# Substitutions in a minibinder against GDP-mannose pyrophosphatase

The target was GDP-mannose pyrophosphatase from Caulobacter mirabilis.

Target sequence: MPVRTVHSGWLDLHLVTLTAPDGSTYERYVEDHGRAVAVLPYNPETRKALLVSLPRAAMLYAGGTAVLEAPAGIIEPGENAADCARRELVEEAGLEVETLEPAGATWMSPGTTTEQVTLFLAPYADRQRTGLGGGVEHENEHIVVHEVPLGDLAAVIDGEVPTDAKTRILVETLRRRRPELF

Starting binder sequence: MSLREEIEELFKEIEEEIEKIKKGTNFWKFILKLAKRMAEDPDTSDERVLRTLKSILRQVEFFERAEQ

Computed backbone of the complex, before any changes:
């Protein structure tokens, strides 16, 4: 399958040549920036979750604002998904959890990007909020951490304003598994 | 200035800056509501409240400038 790289940087942009059943060829764009994790930390005792907000260039470009997002990040070379999830919780949310609960994986937008996101739920207790979070300073992440009652989070998800896909999936997974927390 | 006085002044400043934002006003009002609830929680230290409010103010100012 022929591949021509149009741009290479933090993301790669490719033109991929496909062959139809009649033998004819055509091209499609593919964006590739690697694989990611997302993790929704939740406190079953207080019925709250930890989420972040940050400036997203794509949302600003599209005329949007911020949304609540589950902590998330790109898997680094040599790192498995679980280790990445724990690292991102420390960096973004200031949280050290004992348990990650697998919540599946998803293609985020298969028409355009290769991004797959491995999903986790993570129960936490207040004592495990050991750090400030907010991301890594030199990476211009500008992250704010929010502790959100699960009922309020469900209301945001159930509303009419578009929400972040990975966060919606995680909230709905938690609601399906632990409806008594909502 | 005490931590509590600084917190009160930051809330006023955040409210003023949110009024200048034209997009996503319901989101920012919701963020402000969450911050007020956090500040009222006896289990949250004044130091954590202060740091969170400073981060929120910087983010509100970021989005305000992005509209210009």
């Amino acid at each position: 399958m022929p591949v021509r790289t149009v741009h290479s940087g933090w993301l790669d942009l490719h033109l991929v040549t496909l062959t139809a059943p009649d033998g004819s060829t055509y091209e499609r764009y593919v964006e590739d920036h690697g694989r990611a994790v997302a993790v929704l930390p939740y406190n079953p005792e207080t019925r709250k979750a930890l989420l972040v907000s940050l400036p997203r260039a794509a949302m600003l470009y599209a005329g949007g604002t911020a949304v609540l997002e589950a902590p998330a990040g790109i898997i680094e070379p040599g790192e498995n998904a679980a280790d990445c999830a724990r690292r991102e919780l420390v960096e973004e949310a200031g949280l050290e959890v004992e348990t990650l609960e697998p919540a599946g994986a998803t293609w985020m937008s298969p028409g355009t990007t290769t991004e797959q996101v491995t999903l986790f739920l993570a129960p936490y207790a207040d004592r495990q909020r050991t750090g400030l979070g907010g991301g890594v300073e030199h990476e211009n992440e500008h992250i704010v951490v929010h502790e959100v009652p699960l009922g309020d989070l469900a209301a945001v998800i159930d509303g009419e304003v578009p929400t972040d896909a990975k966060t919606r999936i995680l909230v709905e997974t938690l609601r399906r598994r632990r409806p008594e927390l909502f | 200035m005490s931590l509590r006085e600084e917190i009160e002044e930051l809330f006023k400043e955040i409210e003023e800056e949110i009024e200048k934002i034209k997009k996503g006003t319901n989101f920012w009002k919701f963020i402000l509501k969450l911050a007020k609830r956090m500040a009222e929680d006896p289990d949250t230290s004044d130091e954590r409240v202060l740091r969170t409010l400073k981060s929120i103010l910087r983010q509100v100012e970021f989005f305000e400038r992005a509209e210009q």

All structures and binding changes described here were computed, and none was measured.

## Variant 1: Q59S

Q59S shortened a glutamine in binder helix 3 that hydrogen-bonded to target S53 and the backbones of S53 and H142, and lay against S53 and V144. The substitution left predicted binding about unchanged, and the parent sequence was retained. The serine only grazed target V144, while binder S55 gained contact there. The glutamine's hydrogen bonds were apparently dispensable, or offset by repacking nearby.

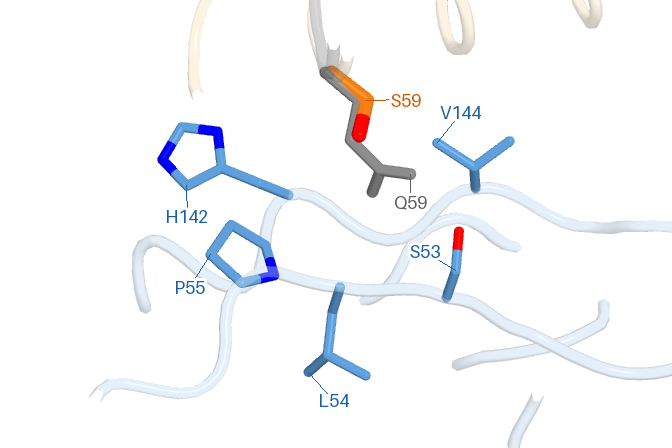
Q59S beside target S53, L54, P55, H142 and V144, with the old side chain gray, the new one orange and target residues blue. These views use one predicted model apiece and draw its polar contacts as dashes; the text goes by what most predictions agree on, which may be fewer bonds.

## Variant 2: W28T

W28T replaced a helix 2 tryptophan that hydrogen-bonded to target T65 and rested on target A66. According to the model, it likely weakened binding greatly, and it was not kept. The variant could not be placed reliably on the target. Threonine was probably too small to stand in for an indole that supplied both a broad surface and a hydrogen-bond donor.

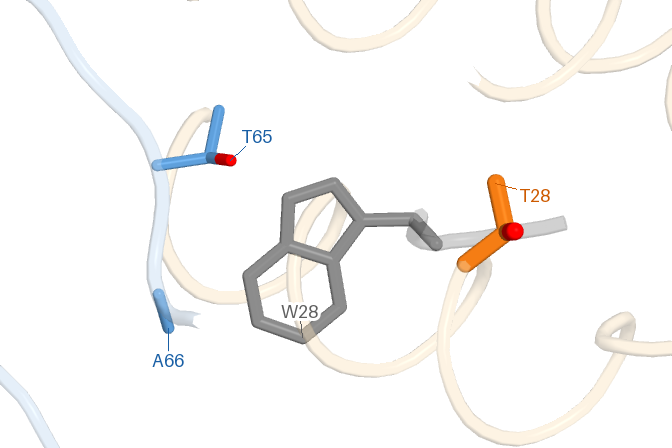
W28T with target T65 and A66.

## Variant 3: I56L

I56L moved the branch point of a helix 3 side chain that packed against target V144. The variant outperformed the parent sequence in the prediction and took its place. Leucine scarcely reached V144, while binder K23 gained contact with target G63 and binder D41 approached the like-charged target E147. These contacts did not clearly explain the gain, though leucine's greater helix propensity may have contributed.

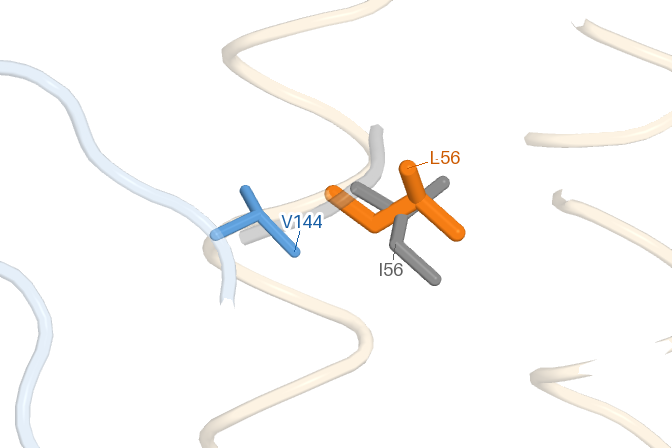
I56L next to target V144.

## Variant 4: F27Y and R37K

Both F27Y and R37K lay in helix 2, where F27 had contacted target A66, V67 and L68, and R37 had touched target P149 and formed a salt bridge with D152. Together they made for a weaker predicted binder and were dropped. Tyrosine lost L68, and lysine kept the salt bridge but lost P149. Hydrogen bonds from binder W28 to target T65 and from binder Q59 to the target H142 backbone also disappeared. Either substitution could have loosened the fit.

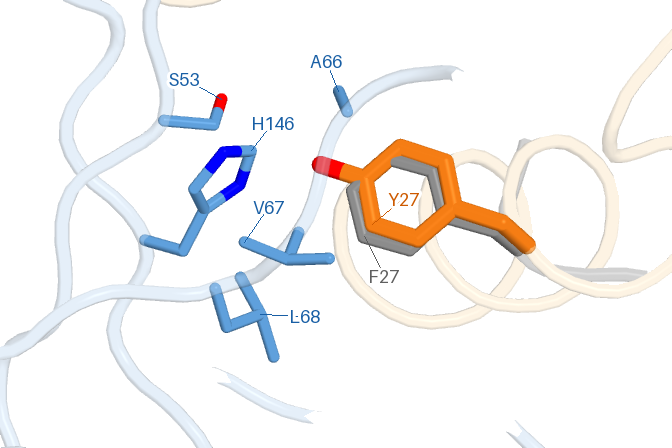
F27Y among target S53, A66, V67, L68 and H146.

## Variant 5: N26K

N26K put a positive charge at a helix 2 position that had no persistent contact with the target. By the model's account, it likely had little effect on binding, so the parent sequence stood. Lysine found no lasting partner either, which presumably explained the tolerance.

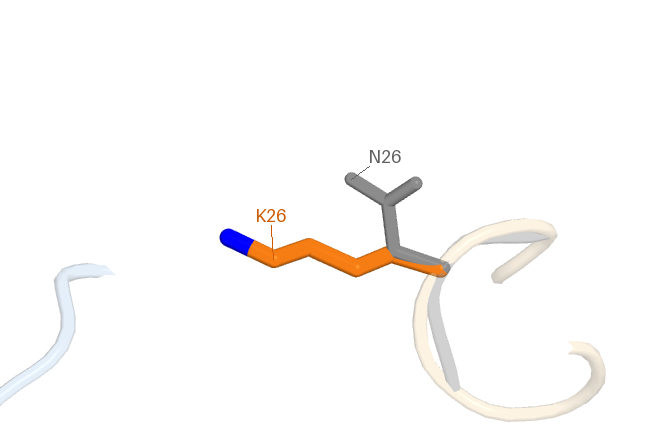
N26K, with no target residue near enough to be drawn.

## Variant 6: R37M and F63Q

R37M removed the arginine that met target P149 and D152, and F63Q replaced a helix 3 ring nestled among target L54, P55, L60, T65 and A66. In the calculation, the variant fell far below the parent sequence and was discarded. No dependable binding orientation emerged. Losing a salt bridge and putting a polar amide on a largely hydrophobic patch were both plausible causes, and they could not be separated.

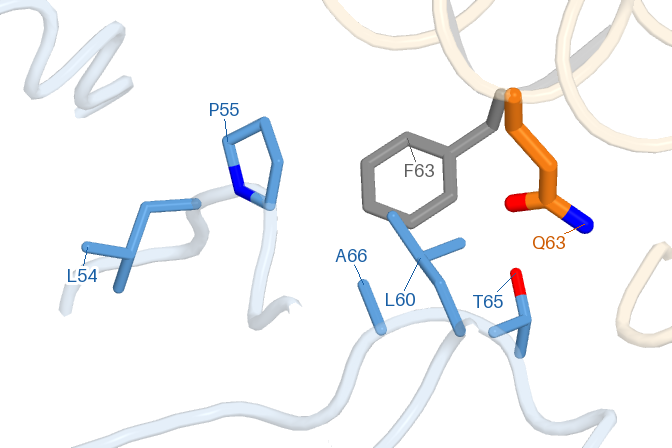
F63Q laid onto the earlier design's pose, with target L54, P55, L60, T65 and A66.

## Variant 7: D43S and R51H

D43S neutralized a loop aspartate near target D126, while R51H replaced a helix 3 arginine lying against target L132. The pair gave a better predicted binder, which became the parent sequence. Serine made no lasting target contact, histidine kept L132, and binder D41 no longer sat close to target E147. Less repulsion between acidic groups was a reasonable explanation, although neither substitution was tested alone.

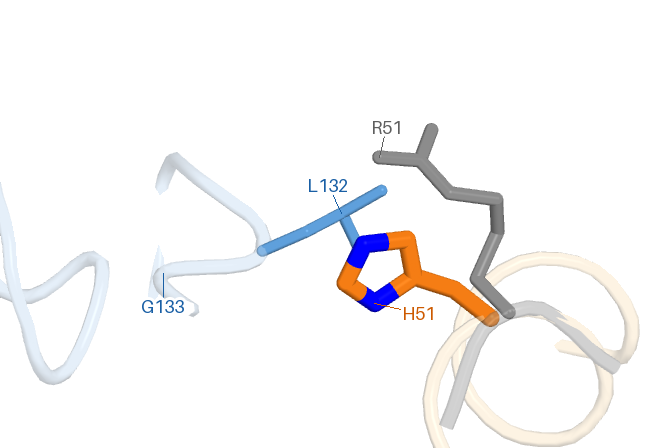
R51H beside target L132 and G133.

## Variant 8: L34A and R48Q

L34A trimmed a helix 2 leucine that touched target V148. R48Q replaced a helix 3 arginine that hydrogen-bonded to the backbones of target R129 and G131 and lay along R129 and L132. The model indicated that binding likely fell sharply, and neither was kept. Alanine only skimmed target E147 and V148, and glutamine retained just L132. Lost hydrophobic bulk, lost hydrogen bonds or both probably outweighed any relief of repulsion from R129.

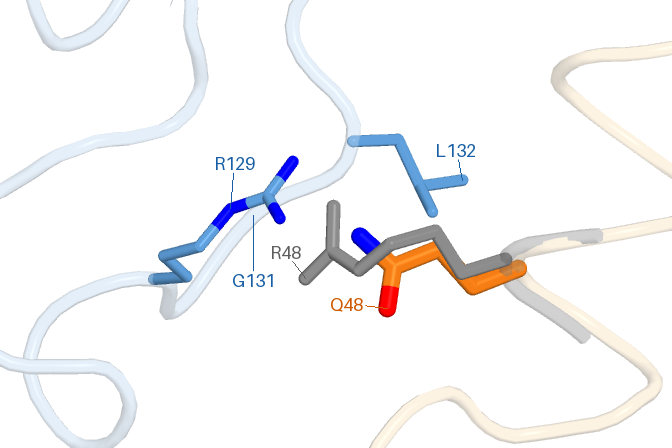
R48Q with target R129, G131 and L132.

## Variant 9: E47M and Q59K

E47M and Q59K altered helix 3, where E47 had rested on target L132 and Q59 had engaged target S53, H142 and V144. The variant was predicted to bind far less well than the parent sequence, which was retained. Methionine had no stable target contact. Lysine touched target L54 and V144 but hydrogen-bonded only to the S53 backbone, and binder F63 lost L54. Enclosing a charge here may have been costly, as may the loss of E47's packing.

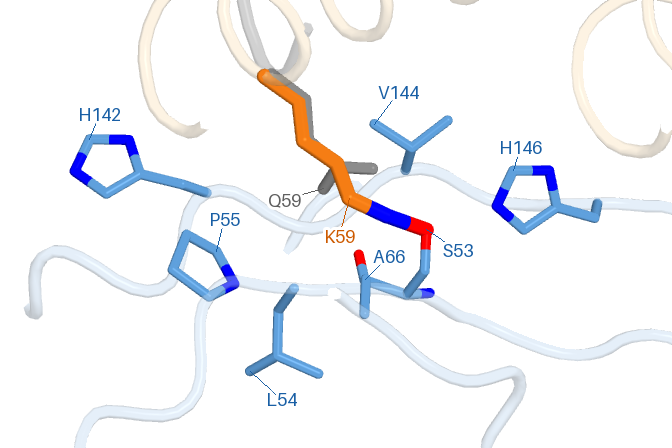
Q59K amid target S53, L54, P55, H142 and V144.

## Variant 10: F27H and F62L

F27H changed the ring that lay on target A66 and V67, and F62L changed the helix 3 ring on target P55 and L60. The result was a poorer binder in the model, and it was set aside. Leucine kept both partners, while histidine hydrogen-bonded to the target A66 backbone and reached target E160 and V161. Binder D41 lost its salt bridge to target K48. The new polar contacts may not have repaid the loss of hydrophobic surface at the two positions.

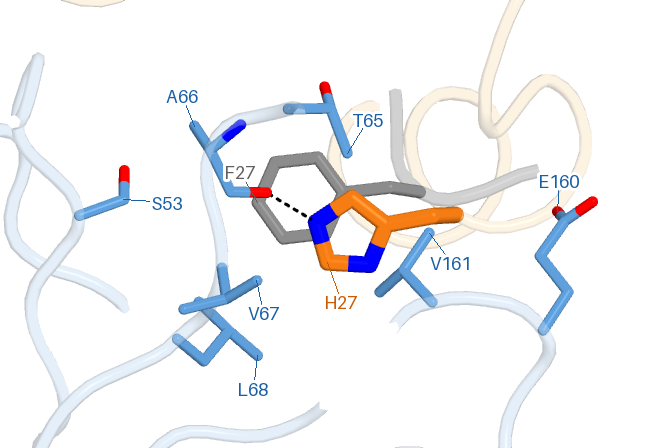
F27H near target A66, V67, L68, E160 and V161.

## Variant 11: Q59I

Q59I placed a branched hydrocarbon where glutamine had hydrogen-bonded to target S53 and H142 and touched V144. Going by the model, it likely diminished binding, and glutamine stayed. Isoleucine packed against target L54, P55, H142 and V144. Since serine had given up the same hydrogen bonds without penalty, their loss alone was a poor explanation. More plausibly, isoleucine covered polar backbone groups without satisfying them, whereas serine left room for water.

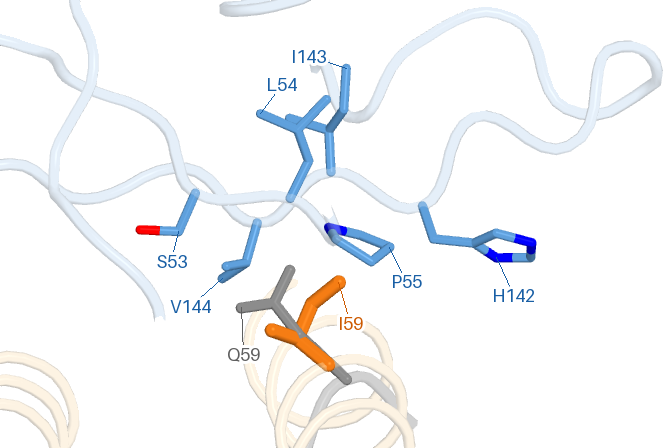
Q59I with target S53, L54, P55, H142, I143 and V144.

## Variant 12: G24L

G24L added a side chain to a loop glycine that just brushed target T65. The variant badly underperformed the parent sequence in the prediction and was rejected. Leucine packed against T65, but neighboring binder K23 lost both its packing on target G63 and its hydrogen bond to that backbone. The loop probably needed glycine's small size or conformational freedom to approach the target.

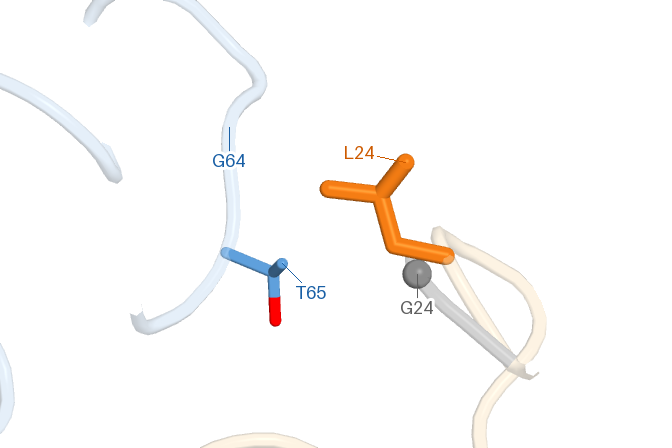
G24L beside target G64 and T65.

## Variant 13: F62I

F62I exchanged the ring on target P55 and L60 for an aliphatic side chain. It made for an essentially unchanged binder in the model and was not adopted. Isoleucine contacted target P55 and H142, while the binder's own A66 took up contact with target L60. The position apparently did not require an aromatic ring.

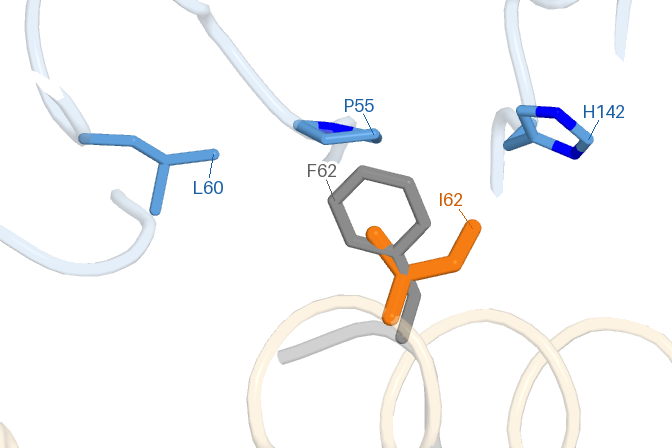
F62I with target P55, L60 and H142.

## Variant 14: T52M and A66F

T52M and A66F enlarged two residues of binder helix 3, the first in glancing contact with target V144 and V145, the second with target L60. The model suggested that binding likely weakened, so the parent sequence stood. Methionine now packed against V144 and phenylalanine against L60, but binder R48 lost target L132 and binder F63 lost target L54. Extra bulk at either site may have displaced more useful contacts.

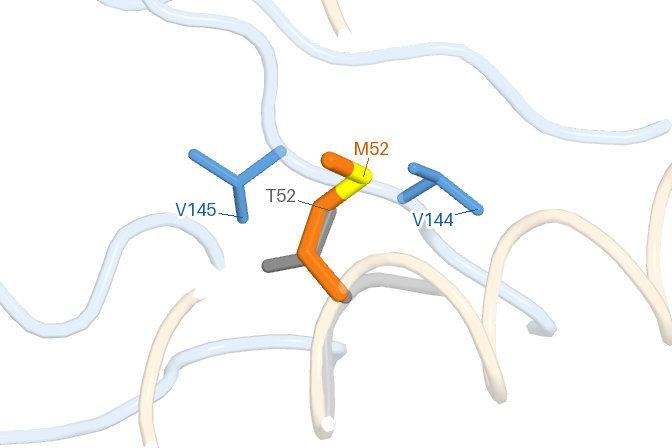
T52M next to target V144 and V145.

## Variant 15: F27Y and I31L

F27Y added a hydroxyl to the ring on target A66 and V67, and I31L reshaped the helix 2 side chain on target H146. Predicted binding fell short of the parent sequence, and both were dropped. The new residues kept those partners, but binder K23, F30 and D41 lost contacts with target G63, V148 and K48, respectively. Tyrosine had now appeared in two weaker variants, which cast suspicion on it without isolating its effect.

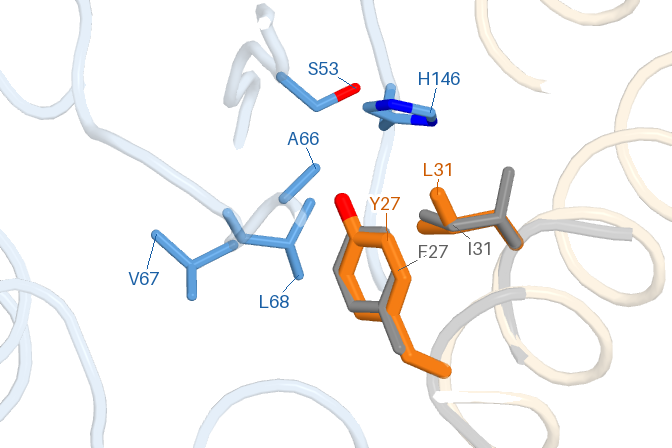
F27Y and I31L with target S53, A66, V67, L68 and H146.

## Variant 16: F27I

F27I removed the ring that contacted target A66 and V67, this time as a lone substitution. It yielded a binder of about the same predicted strength, and the parent sequence was retained. Isoleucine settled on target L68 instead, which binder F30 also reached. A different nonpolar shape could evidently be accommodated, perhaps through this local repacking.

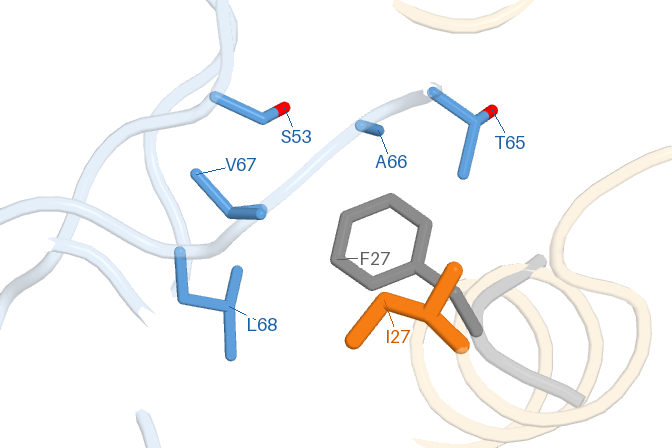
F27I near target S53, T65, A66, V67 and L68.

## Variant 17: L56M and F63L

L56M lengthened the leucine that scarcely reached target V144, and F63L shrank the side chain spanning target L54, P55, L60, T65 and A66. On the model's evidence, binding likely suffered greatly, and neither was carried forward. Methionine packed against V144, but leucine at 63 held only L60. Uncovering that patch seemed the likelier cause, in keeping with the variant containing F63Q, though both carried a second substitution.

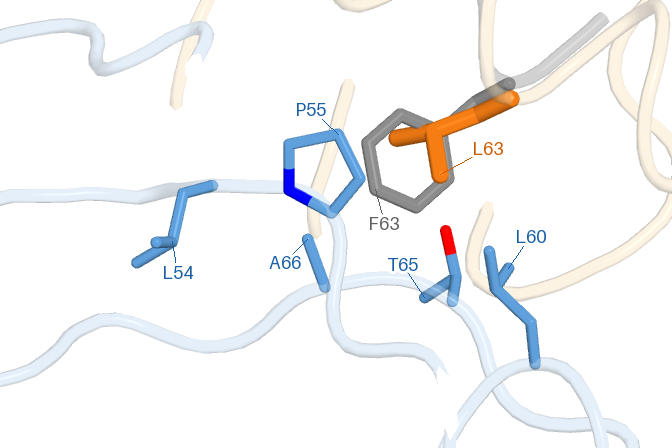
F63L among target L54, P55, L60, T65 and A66.

## Variant 18: F27M and R37E

F27M replaced the ring on target A66 and V67, while R37E reversed the charge paired with target D152. The variant was computed to perform far worse than the parent sequence and was discarded. Methionine kept only target A66, and glutamate sat close to the like-charged D152. Binder K33 formed a salt bridge with D152 instead, but this apparently could not make up for the repulsion, the thinner packing at 27, or both.

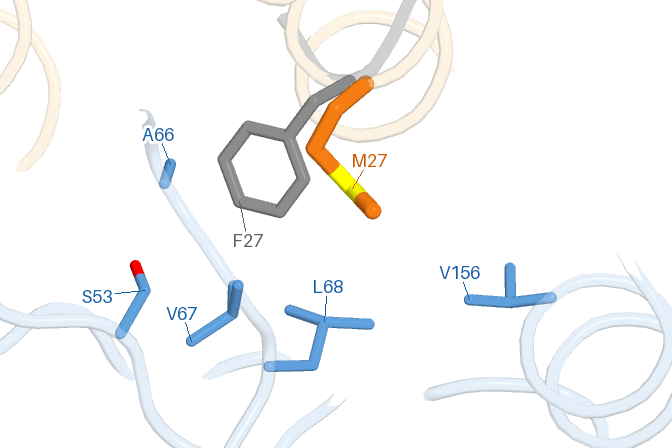
F27M with target S53, A66, V67, L68 and V156.

## The resulting design and what the target favored

The best design was variant 7, carrying D43S, R51H and I56L. It was predicted to bind far better than the starting sequence, with a confidently modelled interface.

Final binder sequence: MSLREEIEELFKEIEEEIEKIKKGTNFWKFILKLAKRMAEDPSTSDERVLHTLKSLLRQVEFFERAEQ

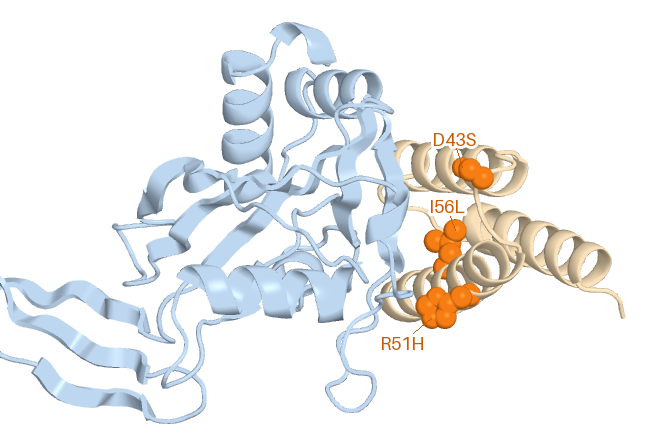
The whole final complex, with the target pale blue, the binder pale orange and the side chains changed by D43S, R51H and I56L as orange spheres.

The predictions favored large aromatic side chains around target T65 and A66: binder W28, with its hydrogen bond, and probably F63, which also covered target L54, P55 and L60. They favored glycine at binder position 24, beside the contact between K23 and target G63. Binder positions 27 and 62 each accepted isoleucine in place of phenylalanine, and 56 did better with leucine than isoleucine. Position 59 suited a neutral polar residue, either glutamine or serine.

Paired substitutions gave less certain support for arginine at binder position 37 opposite target D152, leucine at 34 against target V148, and arginine at 48 along the backbone of target R129 and G131. Serine at 43 and histidine at 51 were favored together.

The predictions argued against shrinking binder W28 or F63, adding bulk at 24, placing isoleucine or perhaps lysine at 59, and enlarging 52 and 66 together. Acidic side chains facing target D126 or D152 also looked best avoided. Added packing was a poor guide to predicted binding, since several variants gained it locally, lost established contacts elsewhere and fared worse.